The surface this nanobody covered was a stretch of β-strands and neighbouring loops on immunity protein Imm1 from Thermoactinomyces, where aromatic and aliphatic side chains lay among acidic and polar ones.

The target sequence: MKNYELSIQNKSKVISNPTWEKVYEVLESLDGKKVSQASLKIEDVGFMTVAGGEFIEEKGQRVYIVEFFDENGDFNTLLNPNGDPDEYFFLATGQIATDIADIHLGGFQEVVHAMKYFYQTRELSNDLDWE

The starting nanobody: QVQLVESGGGSVQAGGSLRLSCAASGSISSLGILGWFRQAPGKEREGVAALNTARGKAYYADSVKGRFTVSLDNAKNTVYLQMNSLKPEDTALYYCAAKDRWPYVIMNIEILKYWGQGTQVTVSA

Predicted complex (target, then binder):
């Protein structure tokens, strides 16, 4: 009964009540260049935004930020427990490229886990670290 | 809570300059990021510049880099956007916006909690 809304690149494209397969396809398309942000909103819960997707040679993978915002304006940010708090990467995240701390950069597996769990349960996965 | 009020908009010929002000009612040091956004007719609102107050670092969209400068005056609780070498493409309604002190990582319009009402900038060819 709750409505889901998937928005891409700051609502330049909006998909109502997407399937999980559609959400996954959009997450996979994030490249940190043409498309660097997607957000899943769940009615009466809040929204989870995934940003980035640029390949970083130093890390050997694409990197992403995941943030959740509830309806009260409180938020949680996915942590990389192996991240260096003093290391930063300059990344596009939908609007303005900014310096992003390594402790906030996850891989695609973490992104998919976080978003799939949120899609299915409307909650944040306790298998991941959030601040 | 923070209230933001923009001023300094107006009309100018291409190549000219304007300085926008964003006066805050609360302490700017309690904000994590304060930024400038703009919306041209028929276009989506886009980020122009941002200031990370925790790191003291400014960031700019590629389209304005080298022409626009963000600065902060803590004593006046005001953030400025100095706009030089203006082009007709810079014509837009300009907003300042901010987050709560705890820094969000993503610069996203949907998460900015405090918004001004906007000030119009018009650049004639």
């Amino acid at each position: 009964m709750k409505n889901y809304e998937l928005s891409i690149q700051n609502k330049s494209k909006v998909i109502s009540n997407p399937t999980w397969e559609k959400v996954y396809e959009v997450l996979e398309s994030l490249d940190g260049k043409k498309v660097s942000q997607a957000s899943l909103k769940i009615e009466d819960v809040g929204f989870m935004t995934v940003a980035g997707g640029e390949f970083i040679e130093e890390k050997g993978q694409r990197v992403y930020i995941v943030e959740f915002f509830d309806e009260n304006g409180d938020f949680n940010t996915l942590l990389n427990p192996n991240g260096d708090p003093d290391e930063y990467f300059f990344l596009a995240t939908g609007q303005i490229a900014t310096d992003i701390a390594d402790i906030h950069l996850g891989g695609f597996q973490e992104v998919v886990h976080a978003m799939k769990y949120f899609y299915q349960t409307r909650e944040l996965s306790n298998d991941l670290d959030w601040e | 809570q923070v209230q933001l009020v923009e001023s300094g908009g107006g009309s100018v010929q291409a190549g000219g300059s304007l300085r926008l002000s964003c006066a805050a009612s609360g302490s700017i040091s309690s904000l994590g990021i304060l930024g400038w956004f703009r919306q041209a007719p028929g276009k989506e609102r886009e980020g122009v510049a941002a200031l990370n107050t925790a790191r003291g670092k400014a960031y700019y969209a590629d389209s304005v880099k080298g022409r626009f400068t963000v600065s902060l005056d803590n004593a006046k609780n005001t953030v400025y956007l100095q706009m030089n070498s203006l082009k007709p493409e810079d014509t837009a309604l300009y907003y300042c916006a901010a987050k709560d002190r705890w820094p969000y990582v993503i610069m996203n319009i949907e998460i900015l909690k405090y918004w001004g009402q906007g000030t119009q900038v018009t650049v004639s060819a």

Every structure and every effect on binding came from computation, with no experiment behind it. Numbering runs sequentially along each chain, without an antibody scheme. Each round made replacements in the parent sequence, meaning the best binder up to that point.

When Y104M and V105Q were introduced into CDR3 in the first round, predicted binding held steady. Methionine lay against the target's F69 and F75, as tyrosine had, and also reached E67. Glutamine kept valine's contact with target I100 but lost I65, H104 and a backbone hydrogen bond to E67. The pair was tolerated, but the parent stayed as it was.

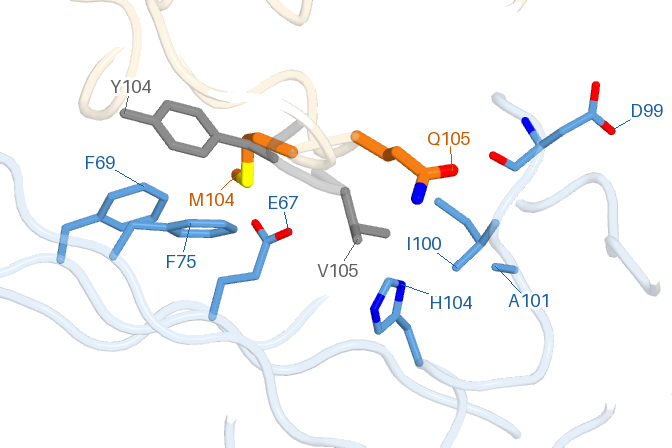
Y104M and V105Q near target E67, F69, F75 and I100, with old side chains gray, new ones orange and target residues blue. Each close-up shows one of several predicted models, with close polar atoms joined by dashes; the text goes by what most predictions agree on, which may be fewer bonds.

Predicted affinity following Y59K in CDR2 and N108S in CDR3 turned out far lower. The tyrosine had rested on the target's F90, T98 and D99 and hydrogen-bonded to D99, while the asparagine had bonded to Q37. The variant could not be placed reliably, so its contacts were unknown, and neither replacement could be blamed alone.

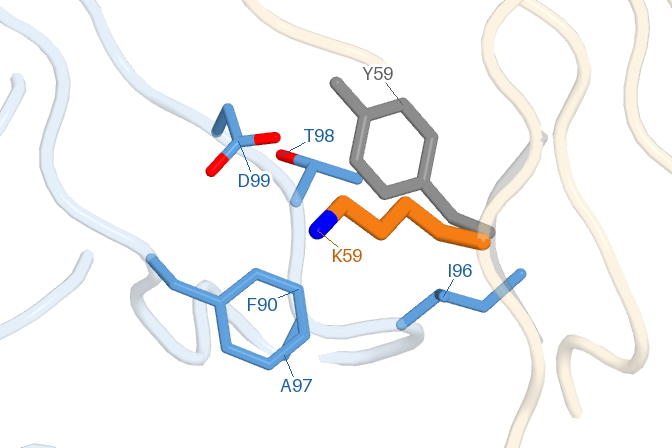
Y59K laid onto the parent's pose, near target F90, T98 and D99.

Next came Y59V with M107H, and modelled binding worsened sharply. Valine had neither the ring nor the hydroxyl that tyrosine offered the target's F90 and D99, whereas the CDR3 methionine had only grazed Q37, T93 and Q95. Again no dependable complex emerged. Losing the tyrosine was the common thread, though the histidine might have contributed.

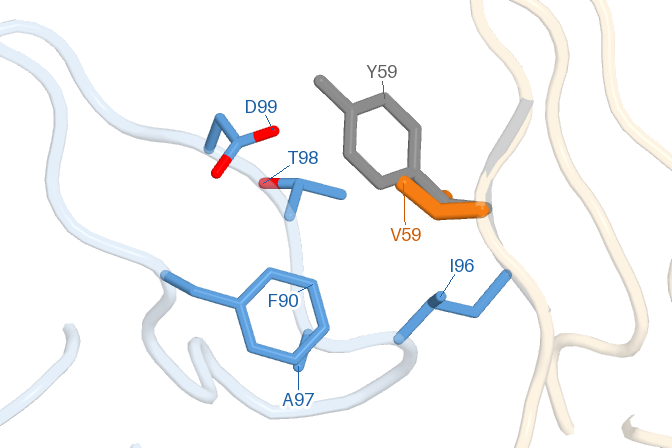
Y59V superimposed on the parent's pose, beside target F90, T98 and D99.

Carrying K57Y and Y59K, the binder was expected to attach far less firmly. These CDR2 replacements removed both the lysine that formed a salt bridge with target D99 and the tyrosine that hydrogen-bonded to it. The binding mode became uncertain, suggesting that a ring and a positive charge could not simply trade places.

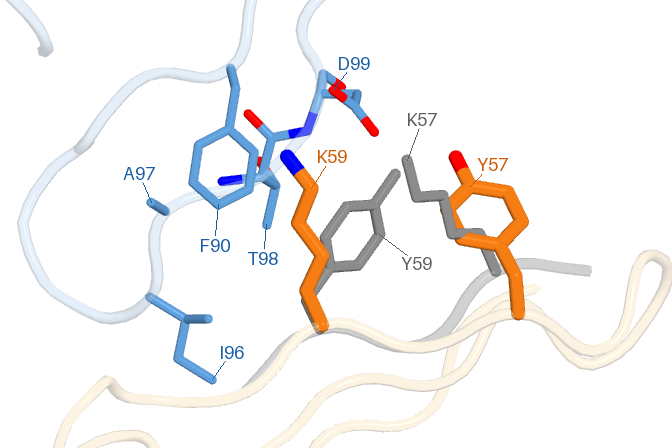
K57Y and Y59K laid onto the parent's pose, around target F90 and D99.

When P103S entered CDR3, predicted binding improved greatly. Proline had merely brushed the target's F75. Serine hydrogen-bonded to E67 and sat against F69 and F75, and the whole pose shifted. Binder K99 now met the target's G73 backbone and F75, and binder Y59 reached I96, although some contacts went, including that of binder V105 with target I65. A small hydrogen-bond donor, perhaps helped by a freer backbone, seemed to suit this acid flanked by rings. The variant became the parent sequence.

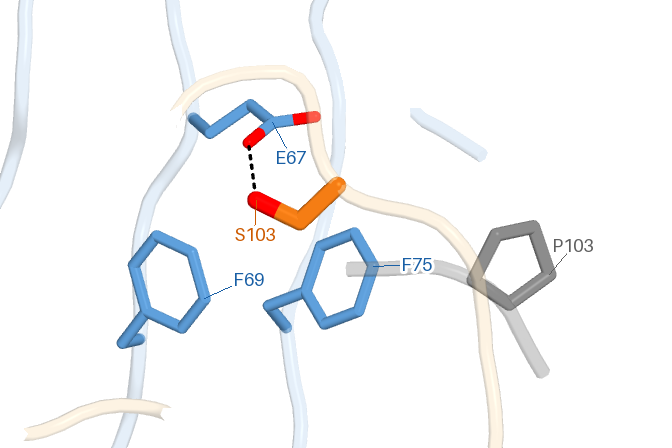
P103S by target E67, F69 and F75, with the old binder laid onto the new pose.

Computed affinity after Y59F came out lower. Phenylalanine preserved the packing on target F90, I96, T98 and D99, but lost the hydrogen bonds to the side chain and backbone of D99. Because only a hydroxyl had been removed, this round argued that the ring alone was not enough.

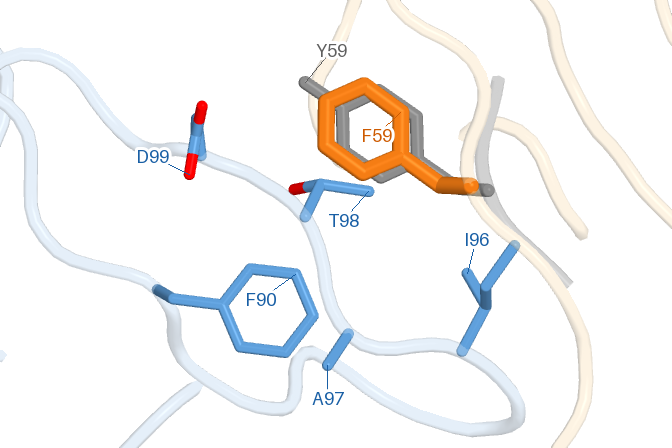
Y59F against target F90, I96, T98 and D99.

The following round paired S103V with N108W, and predicted binding worsened. Valine still touched the target's F69 and F75 but could not hydrogen-bond to E67. Tryptophan found no lasting partner, where asparagine had skimmed target N10 and F47. The missing serine hydroxyl was a plausible cause, though the two effects were not separated.

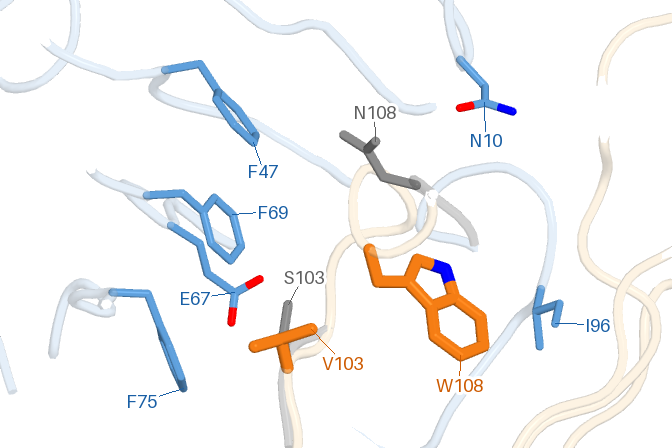
S103V and N108W with target N10, F47, E67, F69 and F75.

With K99R in CDR3, the binder was expected to attach about as firmly as before. Arginine did what lysine had done, bonding to the backbone of target G73 and lying against F75. Either long, basic side chain apparently served, and the parent kept its lysine.

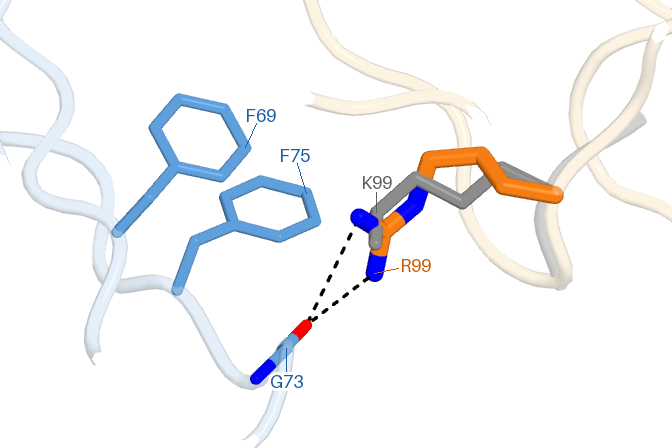
K99R next to target G73 and F75.

When R101Y was introduced into CDR3, modelled binding declined. Arginine had both packed on target F75 and hydrogen-bonded to its backbone. Tyrosine packed on F69 and F75 without that bond. Binder K99 also lost its hold on G73 and F75, and binder R55 its salt bridge to target D99. Extra aromatic contact seemed a poor exchange for those polar links.

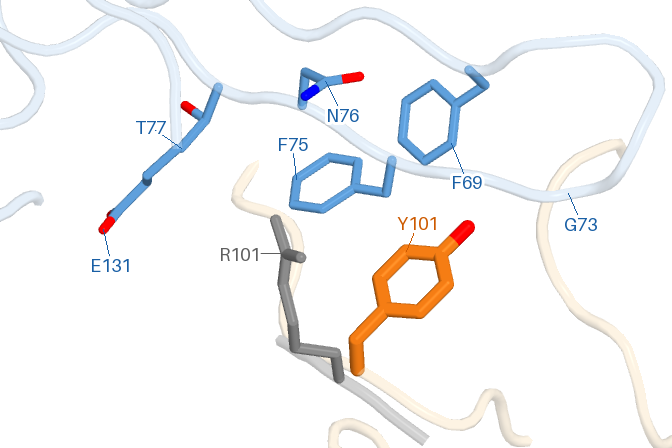
R101Y near target F69, G73 and F75.

Predicted affinity following K99R, I106A and N108L together turned out higher. Arginine again preserved lysine's contacts. Alanine gave up isoleucine's packing on target I96, while leucine settled against N10 and F47, which asparagine had hardly reached. Binder E110 also gained contact with target F47, and binder K113 with G73. Since K99R alone had been neutral, the gain probably involved one or both of the other replacements. All three were carried forward.

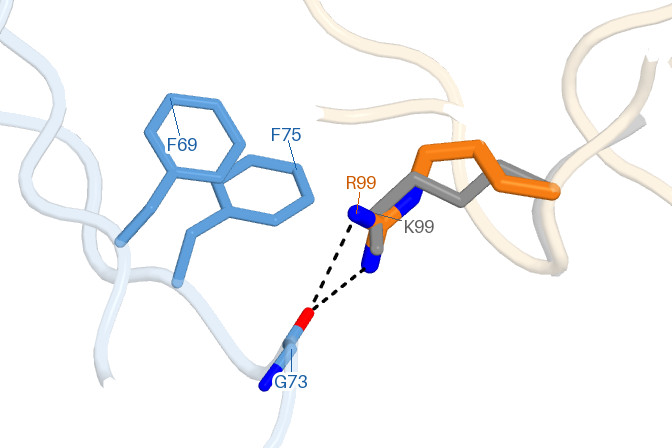
K99R beside target F69, G73 and F75.

Then came M107D and I109P in CDR3, and computed binding improved. Methionine had packed on the target's Q95 and I96. Aspartate kept the I96 contact and added hydrogen bonds to Q37 and the Q95 backbone, both of which offered donors to its carboxylate. Proline only grazed target N10, but replaced an isoleucine with no stable contact and may have stiffened the loop. Framework R45 also gained a backbone hydrogen bond to N10. The credit could not be divided, and both replacements joined the parent sequence.

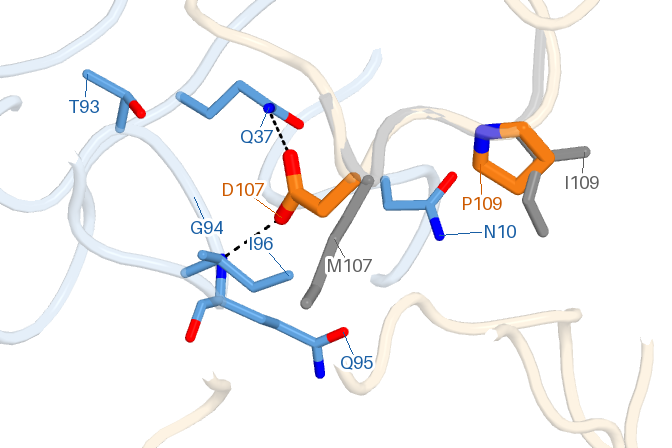
M107D and I109P among target N10, Q37, Q95 and I96.

Bearing Y59P and L108I, the binder was predicted to attach less firmly. Proline touched target I96 and T98 but lost tyrosine's contact with F90 and its hydrogen bond to D99. Isoleucine packed on target Q37, F47 and T49, which leucine only brushed in this parent. The decline fitted the earlier losses at position 59, although this round did not isolate it.

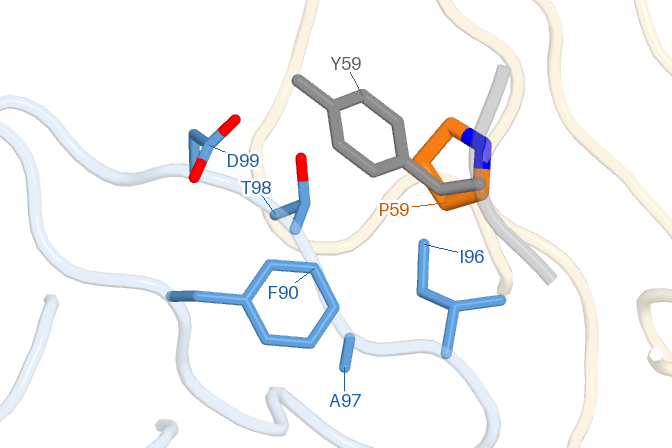
Y59P near target F90, I96, T98 and D99.

When A50I in CDR2 and Y104V in CDR3 were introduced, predicted binding held steady. Isoleucine made fuller contact with target I96 than alanine had. In this parent the tyrosine lay against target I65, I100 and H104. Valine retained that packing and a backbone bond to T93 and added E67 and T77, but lost hydrogen bonds to H104 and the A101 backbone. Gains and losses may have cancelled, and the parent was retained.

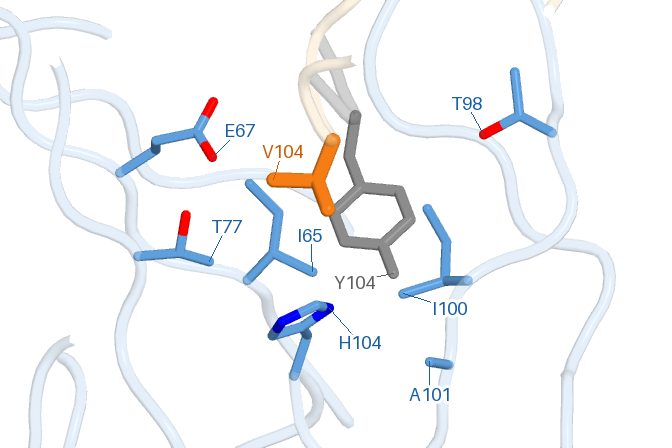
Y104V among target I65, E67, T77, I100, A101 and H104.

Modelled affinity following S103R turned out lower. Arginine replaced serine's hydrogen bond to target E67 with a salt bridge, bonded to T77 and packed on F69 as well as F75. Around it, however, binder R101 lost its bond to the F75 backbone, and binder V105 left F69. The longer side chain may have displaced its neighbours at a cost the salt bridge could not repay.

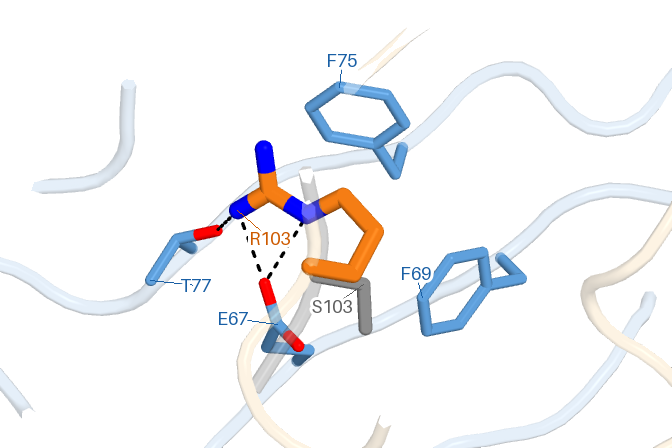
S103R with target E67, F69, F75 and T77.

Another round combined L108N, I111V and K113Q in CDR3, and predicted binding held. Asparagine hydrogen-bonded to target Q37 in place of leucine's light contacts. Valine covered F47 and F69 as isoleucine had, and glutamine drew back from lysine's contact with G73. Leucine thus appeared dispensable in this combination, but the parent did not change.

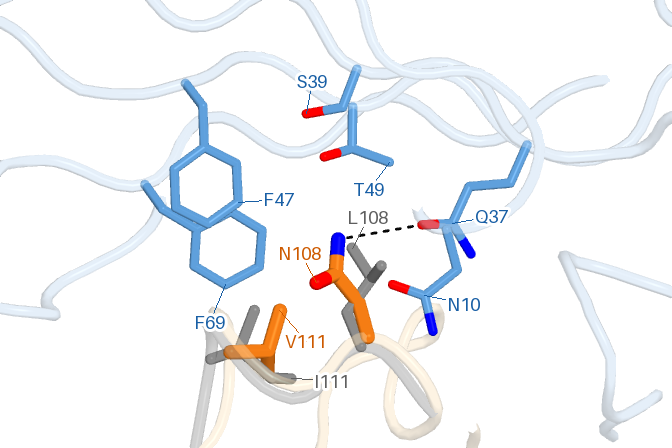
L108N and I111V near target Q37, F47 and F69.

Carrying S103L, the binder was expected to attach far less firmly. Leucine packed on target E67, F69 and F75, putting hydrocarbon against the acid where serine had supplied a hydrogen bond. Binder R101 lost its bond to the F75 backbone, and binder Y104 its bond to the backbone of target A101. Added bulk and lost polarity probably both counted.

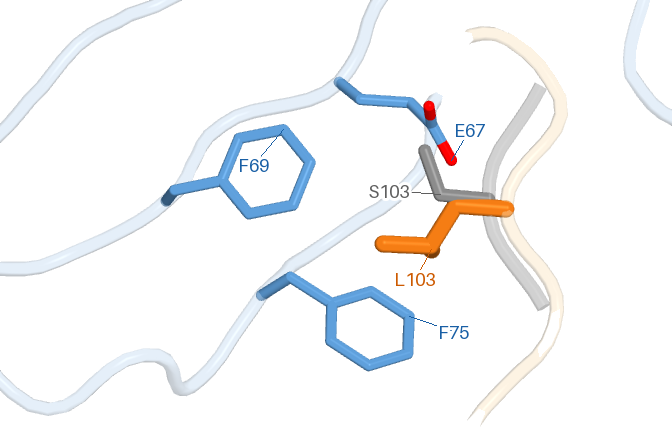
S103L against target E67, F69 and F75.

The best design overall therefore carried K99R, P103S, I106A, M107D, N108L and I109P. Its interface was modelled with confidence, and its predicted binding was far better than at the start.

Its sequence: QVQLVESGGGSVQAGGSLRLSCAASGSISSLGILGWFRQAPGKEREGVAALNTARGKAYYADSVKGRFTVSLDNAKNTVYLQMNSLKPEDTALYYCAARDRWSYVADLPEILKYWGQGTQVTVSA

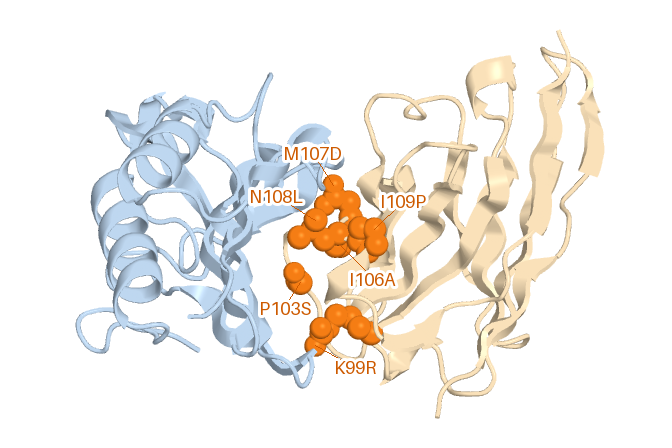
The whole final complex, with the target pale blue, the binder pale orange and side chains that differ from the start as orange spheres.

So what did this target want? The predictions favored tyrosine at binder position 59, with its ring on target F90 and its hydroxyl at D99, and lysine alongside at 57. At binder position 103 they favored serine, small and able to hydrogen-bond to target E67. They favored arginine at binder 101 and either basic residue at 99, reaching the target backbone at F75 and G73. Aspartate at binder 107, facing target Q37 and Q95, was favored in company with proline at 109.

Nonpolar side chains at binder 105 and 111 covered the target's F69, with 111 also on F47, while positions 104 and 108 tolerated some variety in the combinations tried. The predictions counselled against removing the hydroxyl at 59, exchanging the arginine at 101 for a ring, or putting a greasy or long side chain at 103, even one that offered a salt bridge.